# Fitting a minibinder to a McjB domain

A tryptophan sits in a loop of the target, at a site that also offers small hydrophobic side chains and many acidic ones. The target is the microcin J25-processing protein McjB C-terminal domain-containing protein from Pseudomonas.

Target sequence: MLDISAVILKSKLGRTRKDAQVDTCSVFAAALYDFLIDRGIPTKMVTAVKKGLGAWAHAVVEVDGRYFDSLGEFSISTYRDRARIHPSVNIDVSYVPDTRADCFEEEFIEMYNFYLRMLNKAVA

Starting binder: MVVKVRYAGKYYPALLLEVYGDSAYVNILYKGRVIFRQIKKSRISKKKKGTEEDKEEILRLLRQ

Predicted complex (target, then binder):
Amino acid sequence: MLDISAVILKSKLGRTRKDAQVDTCSVFAAALYDFLIDRGIPTKMVTAVKKGLGAWAHAVVEVDGRYFDSLGEFSISTYRDRARIHPSVNIDVSYVPDTRADCFEEEFIEMYNFYLRMLNKAVA
Amino acid sequence: MVVKVRYAGKYYPALLLEVYGDSAYVNILYKGRVIFRQIKKSRISKKKKGTEEDKEEILRLLRQ
């Protein structure tokens, strides 16, 4: 069984590239999605959104009811700590299907290829 | 508020939902659909503005 979190952490992408967590988190999620699909692992690309009109968004992948981003396994509690959301603030989050189409555009395709290459190296 | 964002190589209309630190949370009108993204705040155009028609289209798509 592939240890998804271990692969992500060995890639060091989240720890060394803050853009994998913010501006290009969807590009990382797209690369991770394709990496897992290529290995026969059923995977969904989703966005965690604050309920309502989507006032908050973070792109992740879902495998077997667990969620992953560039820092490994993702949960609302880990995100709250990272985003410094006060413990008393109630945030209701839902996971909505996402698309990868924008991640292949010219601005992002080199970053996508880089993320995918680093994930592939982490398992080699 | 309706803005223009530099995203995926072009300027797209977007609903700006929240600014938090260096991040902005936006609903981007991307090629006939709405995508939910966390982007750098610097991607928001200070000169180009979205229109009310853009806002109406984004809201219409969100209700589908």

Every structure and effect here comes from a computer model's assessment of the interface, not from measurement.

Binder Y25 initially rests against that tryptophan, W56, while binder F36 covers target V49 and V96. The binder's K31, R37, K40 and R43 pair with target carboxylates.

## Step 1

Problem: What does shortening a binder amide in strand 4, Q38->N, do?

Solution: The modelled interaction gets stronger, and this becomes the current lead. Glutamine packs against target V22, whereas asparagine only grazes target V22, D23 and A57. Binder L17 and R37 also give up contacts, so the contact changes do not explain the gain.

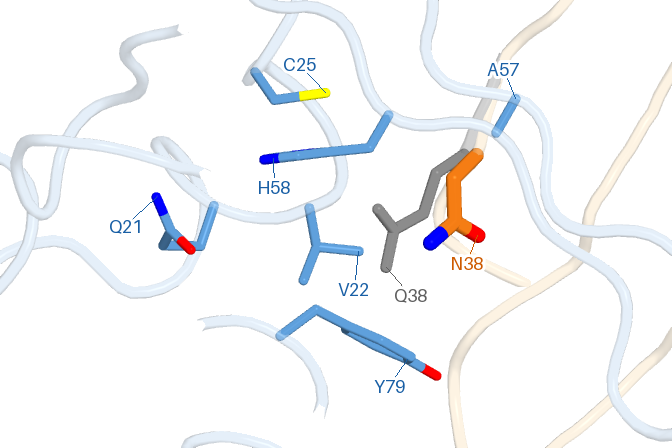
Q38->N near target V22 and A57, with the old side chain gray, the new one orange and target residues blue. Each close-up shows one of several predicted models, with close polar atoms joined by dashes; the text counts only contacts that most of the models share.

## Step 2

Problem: How does the binder fare with R6->Y in strand 1 and Y20->I in strand 2?

Solution: It comes out ahead in the prediction, and both substitutions are kept. Position 6 trades a salt bridge with target E107 for a faint touch, and position 20 leaves target W56 to brush A83. These thinner contacts offer no clear reason, and neither substitution can be credited alone.

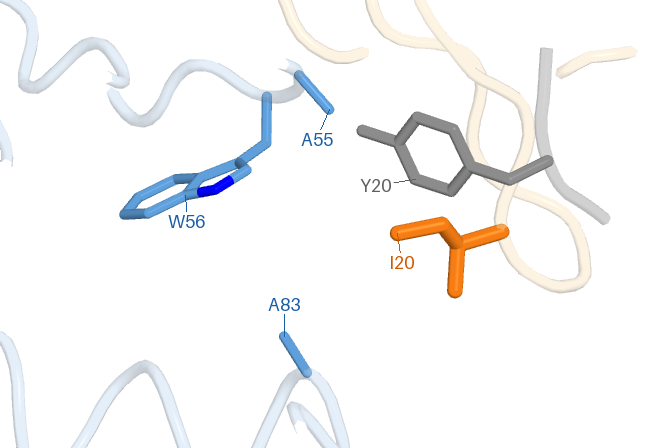
Y20->I beside target A55, W56 and A83.

## Step 3

Problem: K40->R keeps a positive charge in binder strand 4. Does its shape matter?

Solution: Predicted binding is far weaker, so the current lead stands. Arginine keeps lysine's packing and backbone hydrogen bond with target D23 and adds a salt bridge there, while binder Y30 loses target A101. An added ion pair evidently guarantees nothing.

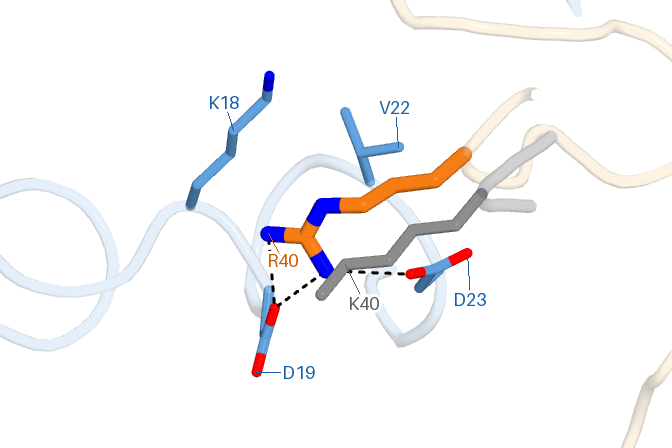
K40->R among target K18, D19, V22 and D23.

## Step 4

Problem: What follows from placing a ring in a binder loop with R43->Y?

Solution: A large predicted loss follows. Arginine bridges target D23 and E107, and the variant cannot be placed reliably. This acidic pair probably favors a positive partner, which tyrosine cannot supply.

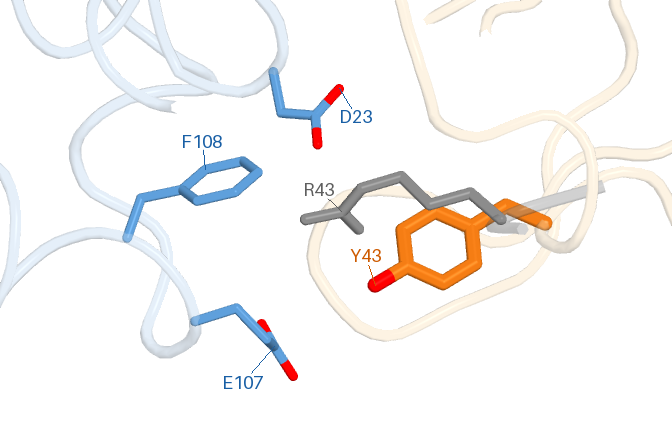
R43->Y near target D23, E107 and F108.

## Step 5

Problem: Y30->F removes a hydroxyl from binder strand 3, and F36->Y adds one to strand 4. What is the balance?

Solution: The pair is predicted to bind worse. Position 36 still covers target V49 and V96, but position 30 loses its hydrogen bond to target E105 and its packing against A101. The missing hydroxyl is a plausible cause.

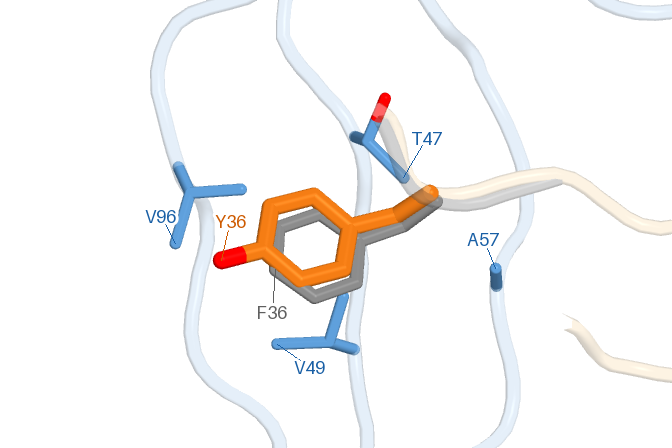
F36->Y beside target V49 and V96.

## Step 6

Problem: What if E18->Q, in binder strand 2, accompanies F36->Y and K40->R?

Solution: The prediction is about level, and the current lead stays. Glutamate only skims target A55, while glutamine hydrogen-bonds to the backbone of G54 and A55. Binder R40 pairs with target D19, and binder Y36 retains the hydrophobic packing. The new polar contacts bring no net gain.

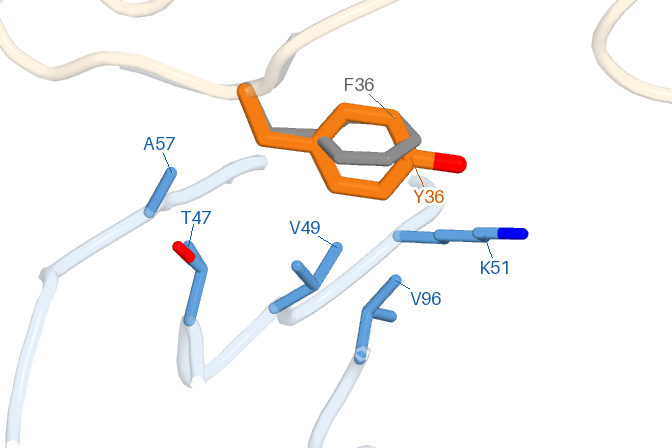
F36->Y with target V49, K51 and V96.

## Step 7

Problem: How does the binder respond to A8->S, F36->A and K40->P?

Solution: The modelled interaction gets much weaker, with no dependable arrangement of the complex. In the current lead, loop residue A8 nestles against target E105 and F108, where serine would add polarity. Alanine removes the ring covering target V49 and V96, and proline may distort the backbone that bonds to target D23. Any could contribute.

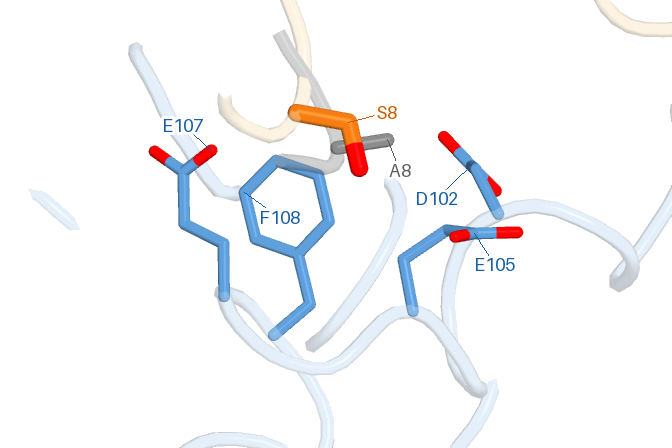
A8->S near target E105, E107 and F108.

## Step 8

Problem: What do E18->Q and F36->Y achieve while the binder retains K40?

Solution: They come out far behind in the prediction, leaving the binder's position uncertain. Only R40 separates this variant from step 6, so arginine helps in that company despite hurting alone.

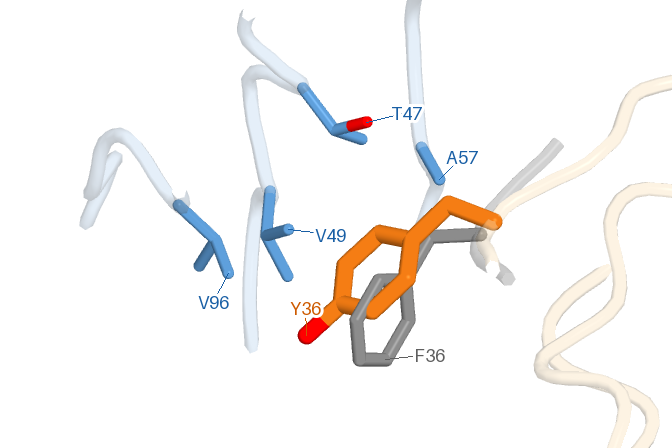
F36->Y among target T47, V49, A57 and V96.

## Step 9

Problem: And the binder substitution E18->Q by itself?

Solution: Predicted binding is much weaker, and no trustworthy placement emerges. Removing a negative charge might seem suited to an acidic target, and glutamate's slight touch on target A55 does not explain the loss.

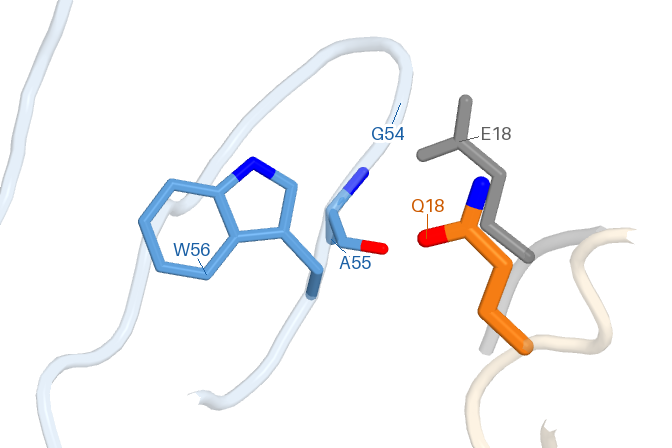
E18->Q beside target G54, A55 and W56.

## Step 10

Problem: Binder strand 4 receives R33->E, R37->F and I39->T. What happens?

Solution: The predicted loss is large, and the complex is poorly defined. In the current lead, R33 and I39 hardly reach the target, whereas R37 lies against target S26 and bridges D98 and D102. Losing those salt bridges is the likeliest cause, though it is not isolated.

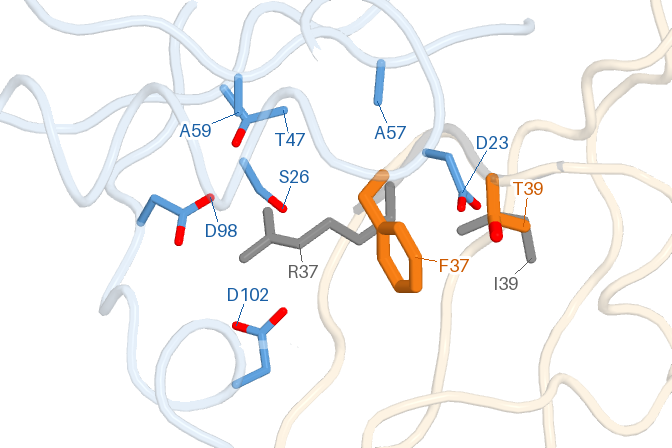
R37->F and I39->T, overlaid on the earlier design's pose, near target D23, S26, D98 and D102.

## Step 11

Problem: What comes of Y25->F in binder strand 3, together with R43->Q?

Solution: The variant is predicted to bind far worse, with no reliable pose. Phenylalanine lacks the hydroxyl for Y25's hydrogen bond to target Y79, and glutamine lacks the charge for target D23 and E107. Step 4 suggests that losing R43 could suffice.

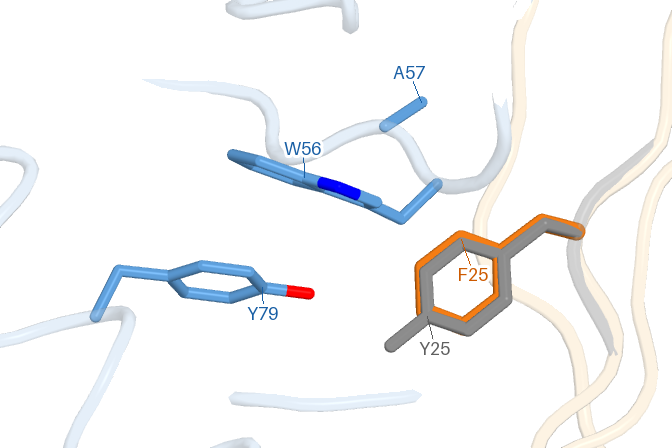
Y25->F, overlaid on the earlier design's pose, with target W56, A57 and Y79.

## Step 12

Problem: How do F36->Y and K40->R perform while the binder retains E18?

Solution: They fall far behind in the prediction. Tyrosine adds packing against target G54, but, as in step 3, arginine pairs with target D23 and binder Y30 loses target A101. Comparison with step 6 suggests that Q18 and R40 depend on each other.

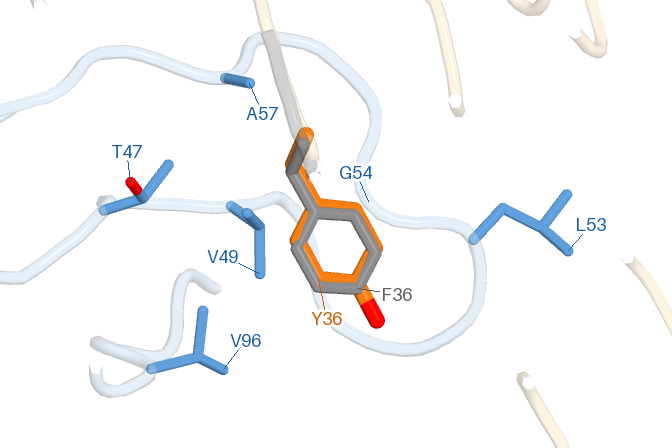
F36->Y near target V49, G54 and V96.

## Step 13

Problem: S23->L and Y25->F make binder strand 3 more hydrophobic, and I39->W adds bulk to strand 4. With what effect?

Solution: The modelled interaction gets far weaker, and the docking is uncertain. Binder S23 and I39 only graze target V22 and D23, respectively. Larger replacements may crowd that stretch, or the hydrogen bond from binder Y25 to target Y79 may be missed.

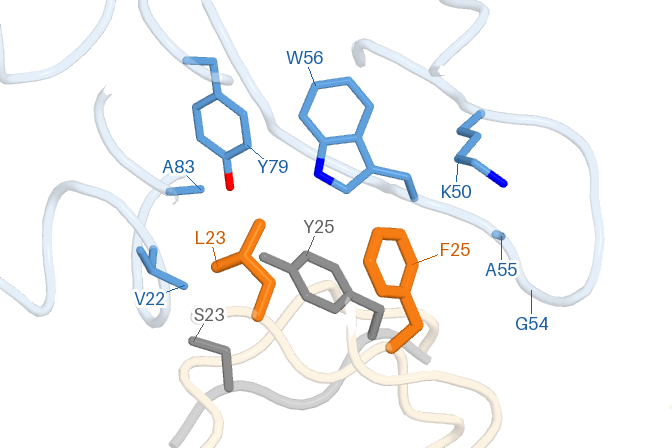
Y25->F and S23->L with target V22, W56 and Y79.

## Step 14

Problem: What does the binder substitution Y30->F do alone?

Solution: It brings a large predicted loss. The ring still meets target D102 and E105, but the hydrogen bond to E105 and packing against A101 vanish. Target E107 also loses its bonds to the backbone of binder A8 and G9 and its salt bridge with binder R43. The hydroxyl may help align this region, although the milder loss in step 5 shows that context matters.

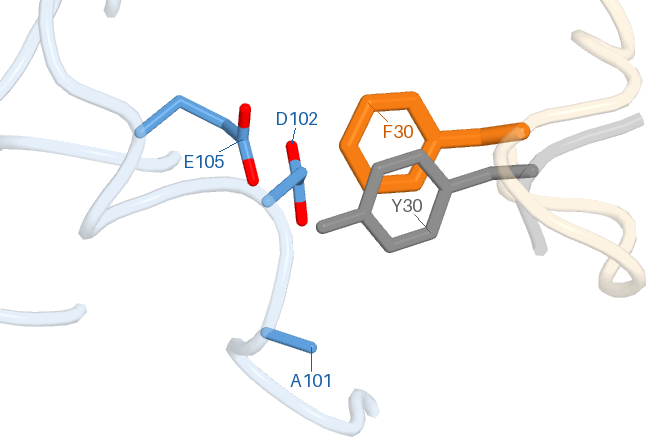
Y30->F beside target A101, D102 and E105.

## Step 15

Problem: Where does the binder land with E18->Q, S23->V and K40->R?

Solution: Predicted binding is stronger, making this the current lead. Glutamine packs against and hydrogen-bonds to target W56. Valine, well suited to a strand, settles against target V22, which serine only brushes. Arginine pairs with target D19, as in step 6, despite the nearby positive charge of target K18. Binder N38 loses a backbone-to-backbone bond with target D23. The gain belongs to the combination, since valine is never tested alone.

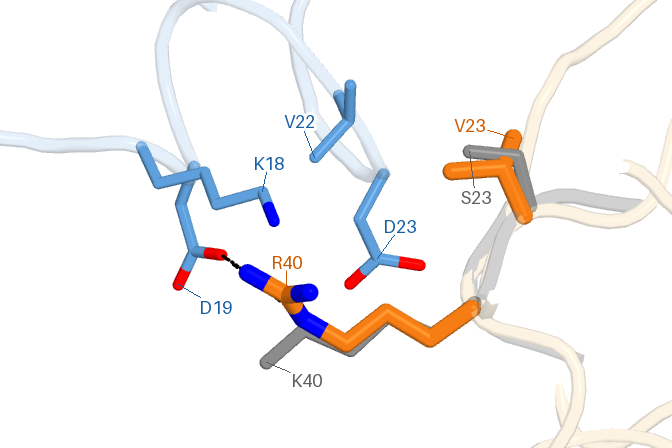
K40->R and S23->V among target K18, D19, V22 and D23.

## Step 16

Problem: What about Y7->R in binder strand 1 with N27->G in strand 3?

Solution: The pair is predicted to bind much worse and is dropped. Like tyrosine, arginine touches target F108, and it forms a salt bridge with D102 and a hydrogen bond to S26. Glycine gives up light contact with target L53 and G54. Binder R33 gains target T99, while binder F36 loses target V96. A missing aromatic ring or a more flexible strand could be responsible.

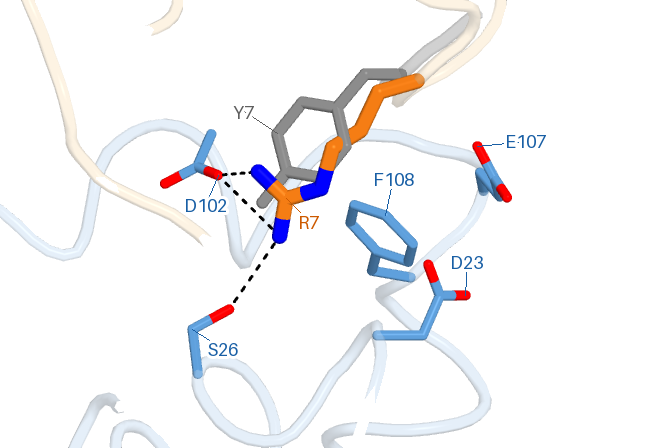
Y7->R near target S26, D102 and F108.

## What this target wants

The best design comes from step 15 and is predicted to bind far better than the start. It carries R6->Y, E18->Q, Y20->I, S23->V, Q38->N and K40->R.

Final binder: MVVKVYYAGKYYPALLLQVIGDVAYVNILYKGRVIFRNIRKSRISKKKKGTEEDKEEILRLLRQ

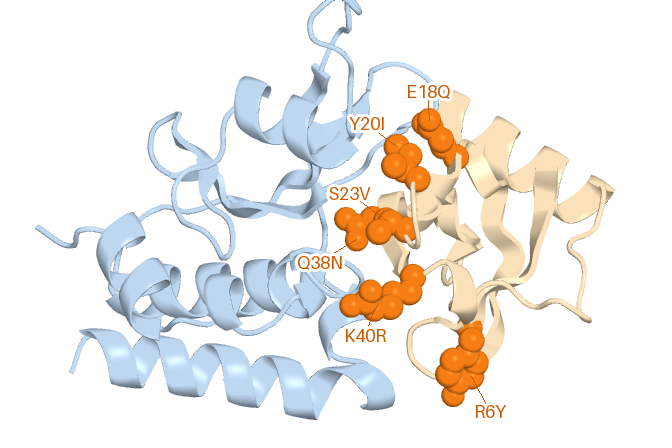
The final complex, with the target pale blue, the binder pale orange and side chains that differ from the start as orange spheres.

The predictions favor arginines facing the target's acids: binder R43 at D23 and E107, and probably binder R37 at D98 and D102. They favor tyrosine at binder position 30, hydrogen-bonded to target E105. Binder aromatics Y7, Y25 and F36 cover target F108, W56 and the V49/V96 patch, respectively, though none is changed alone.

Around these, the predictions prefer compact side chains in the binder, with N38 bonding to the target backbone and V23 against target V22, and they accept binder Q18 and R40 only together. They disfavor neutralizing the bridging arginines, removing the Y30 hydroxyl and, less certainly, putting glycine, proline or much larger side chains into the contacting strands.